# Design review: a minibinder against a Micrococcales antitoxin domain protein

The target was the antitoxin Xre/MbcA/ParS-like toxin-binding domain-containing protein from Micrococcales.

Target sequence: MDSTTFVQVMQEIGTAGLSQTEVARAVGASPRTVQTWAAGSNQPRGVRAQRLLDVRLMVQKLGDIYTAEGIRIWLHSRNEHLGLTRPIDRLSQGDVDEVLREVESLHGGW

Starting binder sequence: MELTAESIRQILAEAGYPDAVVVDKEDFYLVRIDPETGEAIHVPKPKPELTPEQKIRAYRHLLGLQ

The two are predicted to dock like this:
Amino acid sequence: MDSTTFVQVMQEIGTAGLSQTEVARAVGASPRTVQTWAAGSNQPRGVRAQRLLDVRLMVQKLGDIYTAEGIRIWLHSRNEHLGLTRPIDRLSQGDVDEVLREVESLHGGW
Amino acid sequence: MELTAESIRQILAEAGYPDAVVVDKEDFYLVRIDPETGEAIHVPKPKPELTPEQKIRAYRHLLGLQ
Repeated sequence: MDSTTFVQVMQEIGTAGLSQTEVARAVGASPRTVQTWAAGSNQPRGVRAQRLLDVRLMVQKLGDIYTAEGIRIWLHSRNEHLGLTRPIDRLSQGDVDEVLREVESLHGGW
Repeated sequence: MELTAESIRQILAEAGYPDAVVVDKEDFYLVRIDPETGEAIHVPKPKPELTPEQKIRAYRHLLGLQ
């Protein structure tokens, strides 16, 4: 996957309602670094690339149920399946797989 | 069944939470399932074009209900 593809990934995530600051928290990068991905002047590698793609999958699935504002509310709301923690906080702690599993469970009958 | 604050209260009461607080907000429902814990949950409203069944299903899932 090249830098042009990740520009498209960043566009999809932004359209779904996440800010670059929220993406940075989710993937463990600085907001400045994430800005370079959105601009196409750099690209994520390794774990950061995988986490970014997981975030896109999350927002794609959530977008079948919620608007962009709804996705933001979901990310910032305490969640029973995450022990009443907020998905955005769990992402920032590196728990991307756990949050993605919750999104897949919510979406699973769609 | 339509997704409304009243239908949510009814669902929660049937699940064993008759004292749950449900407040209708512009883009979400504010829900406190257990008054003793005090935790407020902001449940985003599903897309308006979804069927009532789809909306209720999404709601039940987010609250851990069957």

All structures and binding outcomes here were predicted by a model, and none was measured experimentally.

## L to V at position 50 and R to N at position 57

This double mutant's predicted binding was weaker than that of the starting design, which remained the reference. The binder's loop residue L50 had rested against target I65 and W110, whereas the shorter valine reached only I65. In the binder's second helix, R57 had grazed target G108, G109 and W110, and N57 instead hydrogen-bonded to the backbone of target L106. Binder H61 also lost its backbone hydrogen bond to target H81. Reduced hydrophobic contact was a plausible cause, but neither mutation was isolated.

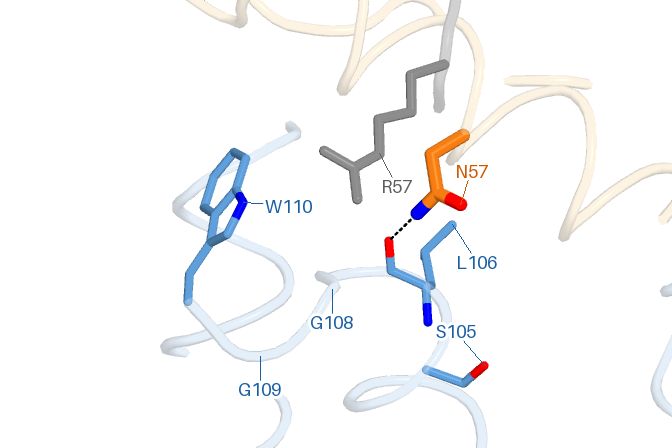
R to N at position 57 near target S105, L106 and G108 to W110, with the old side chain gray, the new one orange and target residues blue. Each close-up shows one of several predicted models, with close polar atoms joined by dashes; the text follows the consensus of the predictions, so the two can differ.

## E to P at position 39 and R to Y at position 57

Carrying these mutations, the binder was predicted to attach more firmly, and it became the reference. At binder loop position 39, a salt bridge with target R78 gave way to nonpolar contact with target L84. Binder Y57 lay against target L106, G109 and W110 and hydrogen-bonded to the backbones of S105, L106 and G109, engaging a stretch that arginine had only brushed. Either mutation, or both, could have supplied the gain.

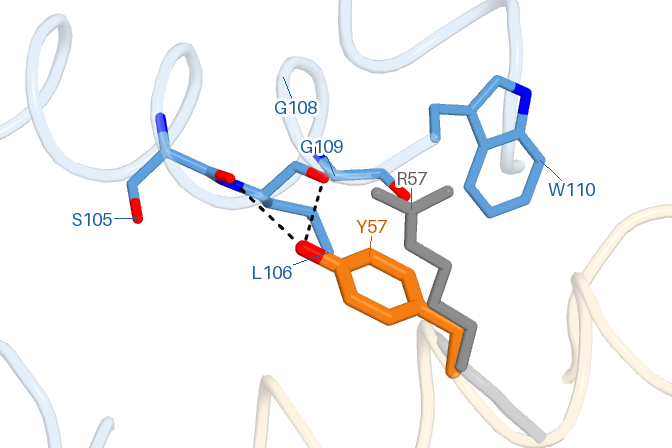
R to Y at position 57, beside target S105, L106, G108, G109 and W110.

## L to M at position 50

Judged against the reference, this mutant's modelled hold on the target was looser, so L50 stayed. Methionine kept the contact with target W110 but lost I65, the reverse of what valine had done. Leucine's length and branching apparently let it bridge both hydrophobic side chains.

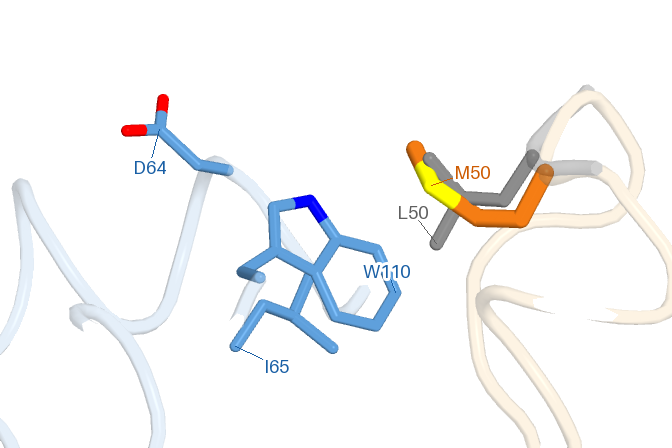
L to M at position 50, with target D64, I65 and W110.

## H to N at position 42

The mutant's predicted binding was on par with that of the reference, and H42 was retained. Both residues, in the binder's third strand, hydrogen-bonded to target S77 through their backbone. Such a bond needs no particular side chain, which probably explained the tolerance.

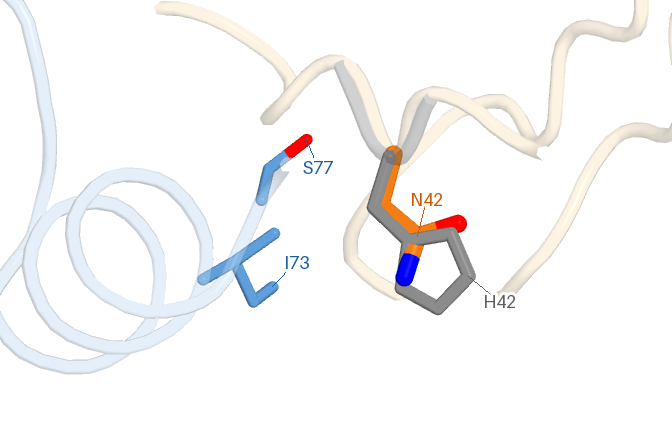
H to N at position 42, near target I73 and S77.

## I to K at position 33

With lysine here, the binder was expected to attach more firmly, and the mutation was carried forward. The binder's loop residue I33 had made no lasting contact with the target, while K33 formed a salt bridge with target E80. Elsewhere, binder P46 came against target Y66, and binder Y57 lost its hydrogen bond to the target's L106 backbone. The new charge pair was the likeliest source of the gain.

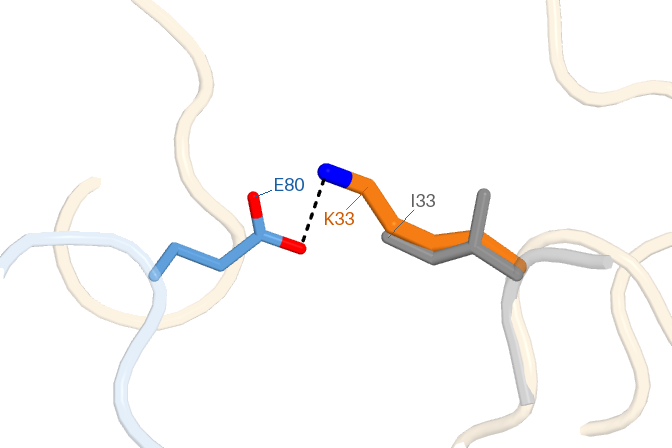
I to K at position 33, beside target E80.

## P to Y at position 44 and K to N at position 47

This mutant's computed hold was far looser than that of the reference, and both mutations were dropped. In the binder's third strand, P44 had nestled among target Y66, G70, I73 and W74. The binder's loop residue K47 had run along target I65, Y66 and T67, hydrogen-bonding to the backbones of G63 and I65. The mutant could not be placed reliably on the target, so its contacts were unknown. Tyrosine may have been too bulky for the proline's site, or asparagine too short to replace lysine.

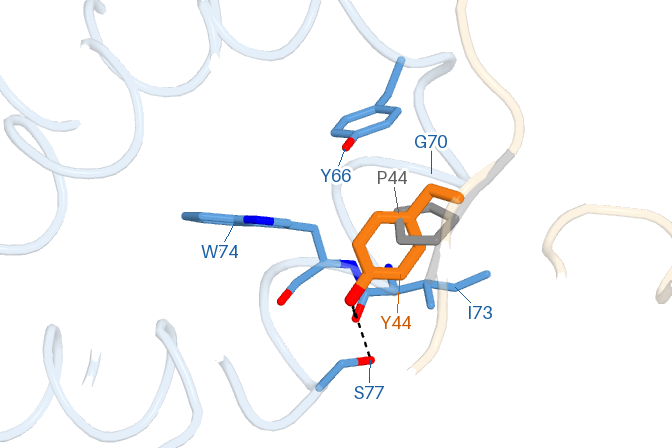
P to Y at position 44, with target Y66, G70, I73, W74 and S77.

## P to K at position 44 and Q to M at position 54

Predicted binding for this pair was far weaker than for the reference, which stood unchanged. Again no trustworthy bound arrangement emerged. Binder Q54, in the second helix, had leaned on target W110, a contact that methionine could plausibly preserve, while lysine would bring a charge to the largely nonpolar site of binder P44. Since both severe losses involved replacing P44, it was the main suspect, although it was never changed alone.

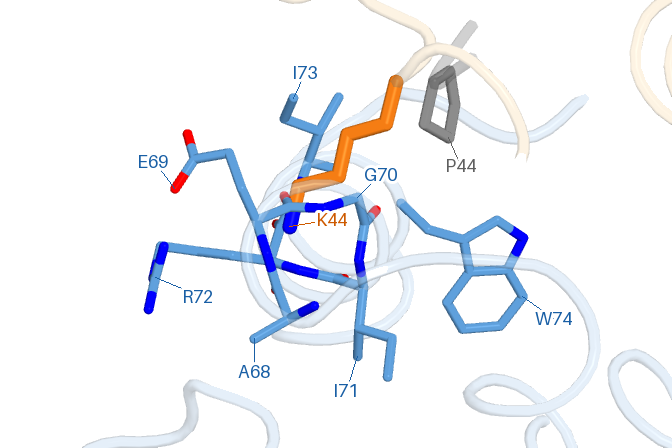
P to K at position 44, laid onto the earlier design's pose, with target A68 through W74.

## K to R at position 47

Carrying arginine, the binder was predicted to attach about as firmly as before, and K47 stayed. R47 preserved the lysine's contacts with target G63, I65, Y66 and T67 and added a hydrogen bond to the Y66 backbone. The extra bond brought no evident benefit, and either long, positive side chain seemed to suit this stretch of target backbone.

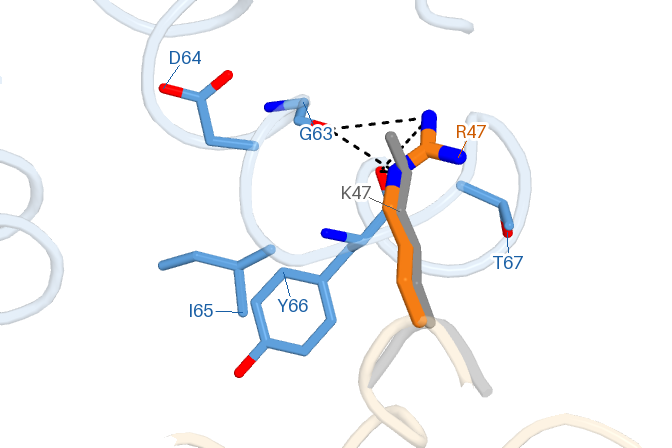
K to R at position 47, alongside target G63 through T67.

## F to H at position 28

Against the reference, this mutant's modelled hold was neither firmer nor looser, so F28 was kept. Both rings rested on target I73 from the binder's second strand, suggesting that a smaller, more polar ring was enough for this contact.

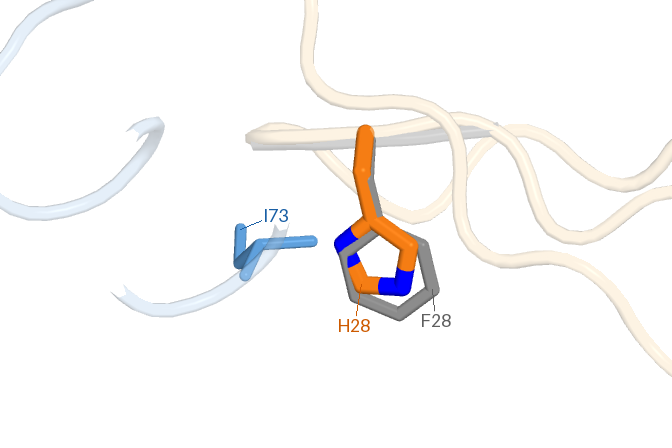
F to H at position 28, next to target I73.

## P to D at position 39 and Q to L at position 54

The double mutant's computed binding was level with that of the reference, and neither mutation was adopted. Binder D39 touched target R78 where proline had touched L84, and binder L54 met target W110 as glutamine had. Binder Y57 regained its hydrogen bond to the target's L106 backbone. Both positions looked tolerant, though opposing effects could have cancelled.

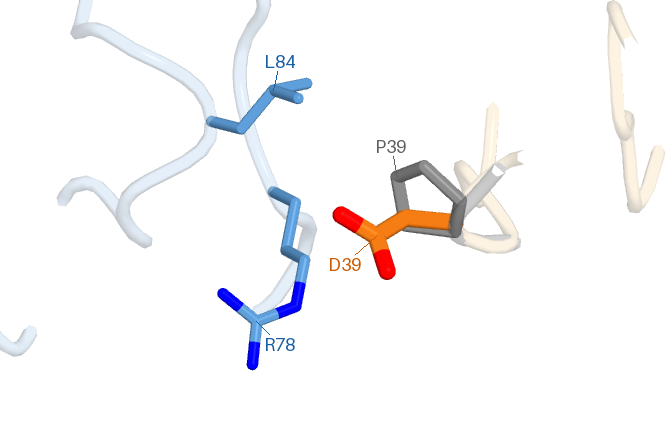
P to D at position 39, with target R78 and L84.

## H to I at position 61

With isoleucine here in its second helix, the binder was expected to attach with similar firmness, and H61 remained. I61 kept the backbone hydrogen bond to target H81 and the contact with L106, but gave up a hydrogen bond to target E102 and packing against H81 and S105. Binder Y57 picked up contact with target G108. The histidine's additional interactions apparently contributed little net benefit.

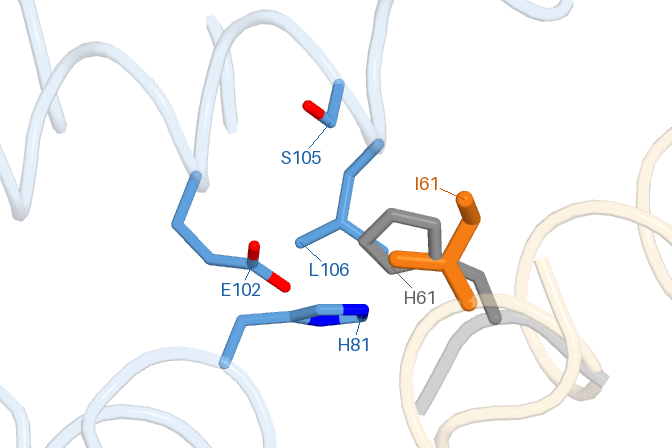
H to I at position 61, among target H81, E102, S105 and L106.

## P to F at position 46

Compared with the reference, this mutant had a looser predicted hold and was set aside. The binder's loop residue P46 had touched target Y66, and phenylalanine reached I65 as well. However, binder I41 shifted from target E80 to R78, and binder L62 lost target W74, while binder Y57 gained target G108. The larger ring, or the loss of proline's stiffness, may have disturbed the wider fit.

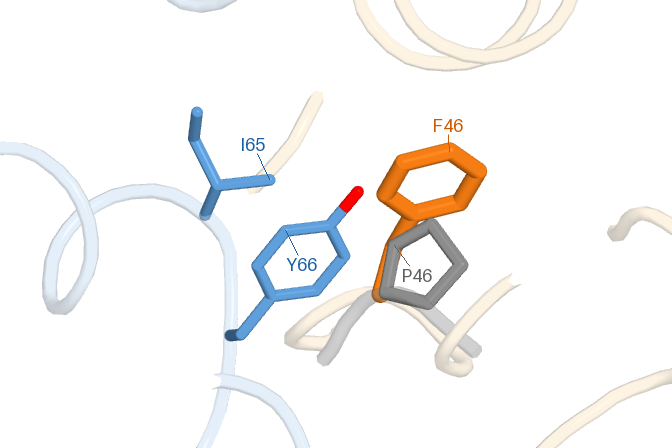
P to F at position 46, beside target I65 and Y66.

## K to F at position 45

This mutant's predicted binding was comparable to that of the reference, which kept K45. Either side chain in this binder loop only skimmed target Y66, so the aromatic ring probably found little surface to cover. The neighbouring binder P46 lost its contact with target Y66 at no apparent cost.

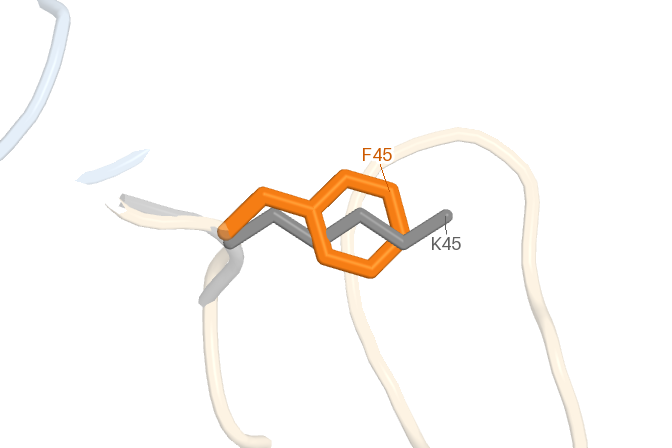
K to F at position 45, with no target residue close enough to be drawn.

## Y to Q at position 57

Carrying glutamine, the binder was predicted to attach about equally firmly, and Y57 stayed. Tyrosine had hydrogen-bonded to the backbone of target S105 and lain against L106, G109 and W110, whereas glutamine scarcely reached G109. The contacts did not explain the level outcome. It cast doubt on tyrosine's share in the earlier gain alongside P39, without establishing that proline was responsible.

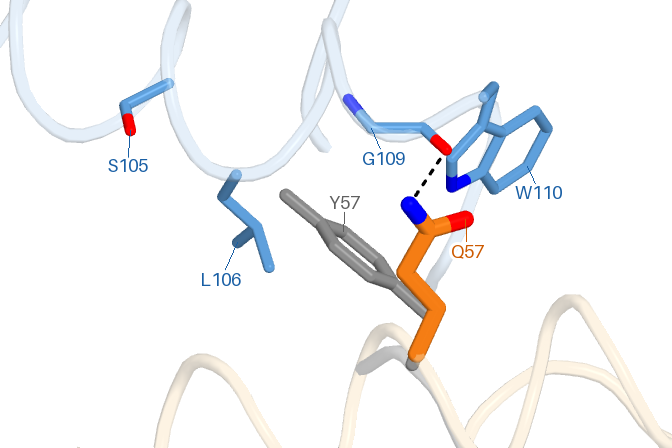
Y to Q at position 57, near target S105, L106, G109 and W110.

## K to E at position 33

Judged against the reference, the mutant's computed hold was looser, and K33 was retained. The salt bridge with target E80 was replaced by two negative charges close together. Binder P46 also lost target Y66, while binder Y57 recovered its bond to the target's L106 backbone. Together with the isoleucine comparison, this supported a preference for positive charge opposite target E80.

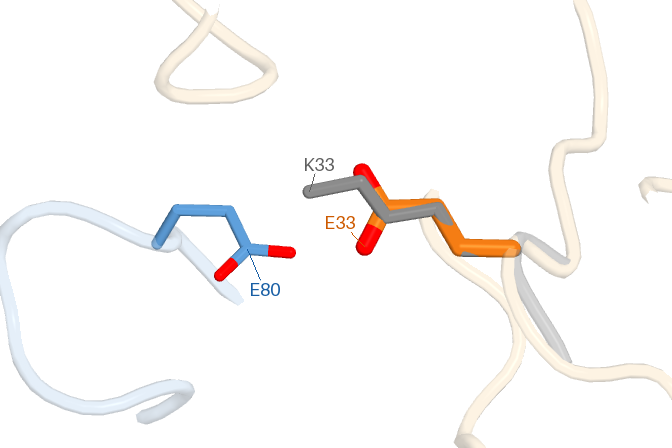
K to E at position 33, beside target E80.

## I to L at position 41

This mutant's predicted binding was stronger than that of the reference, which it replaced. In the binder's third strand, I41 had rested against target E80, and leucine kept that contact while also reaching R78. The two residues are the same size, but leucine branches farther from the backbone, which may have fitted it better to the nonpolar stems of those charged side chains.

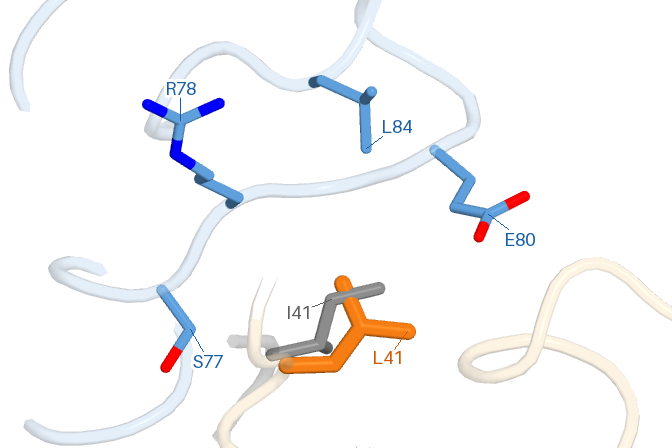
I to L at position 41, with target S77, R78, E80 and L84.

## The resulting design

The best design combined I to K at position 33, E to P at position 39, I to L at position 41 and R to Y at position 57. Its predicted binding was far stronger than that of the starting design, and its interface was modelled with confidence.

Final binder sequence: MELTAESIRQILAEAGYPDAVVVDKEDFYLVRKDPETGPALHVPKPKPELTPEQKIYAYRHLLGLQ

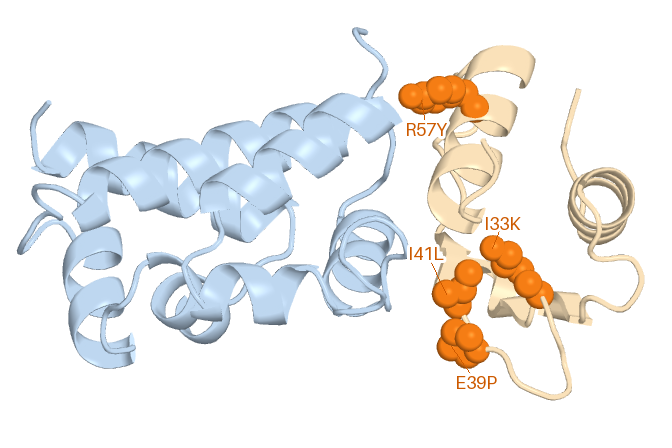
The whole final complex, with the target pale blue, the binder pale orange and the side chains that differ from the start as orange spheres.

## What the target wanted from a binder

The predictions most clearly favored a positive side chain at binder position 33 facing target E80, leucine at 41 against target R78 and E80, and leucine at 50 spanning target I65 and W110. They also favored proline over phenylalanine at 46. Compact P44, among target Y66, G70, I73 and W74, and lysine or arginine at 47, along target G63 to T67, appeared to anchor the binder, although the evidence for their importance came from double mutants.

Binder P39 and Y57 helped as a pair, but neither appeared indispensable. Positions 28, 42, 45 and 61 each tolerated the one substitution tried, and 54 accepted leucine in a double mutant. Binder L62, against target W74 and L106, was never varied, nor was binder D27, which remained close to the like charge of target E69.

The predictions argued against negative charge at binder position 33, side chains at 50 that reached only one hydrophobic partner, a large ring at 46 and, probably, bulky or charged residues at 44. Added contacts alone were an unreliable guide to stronger predicted binding.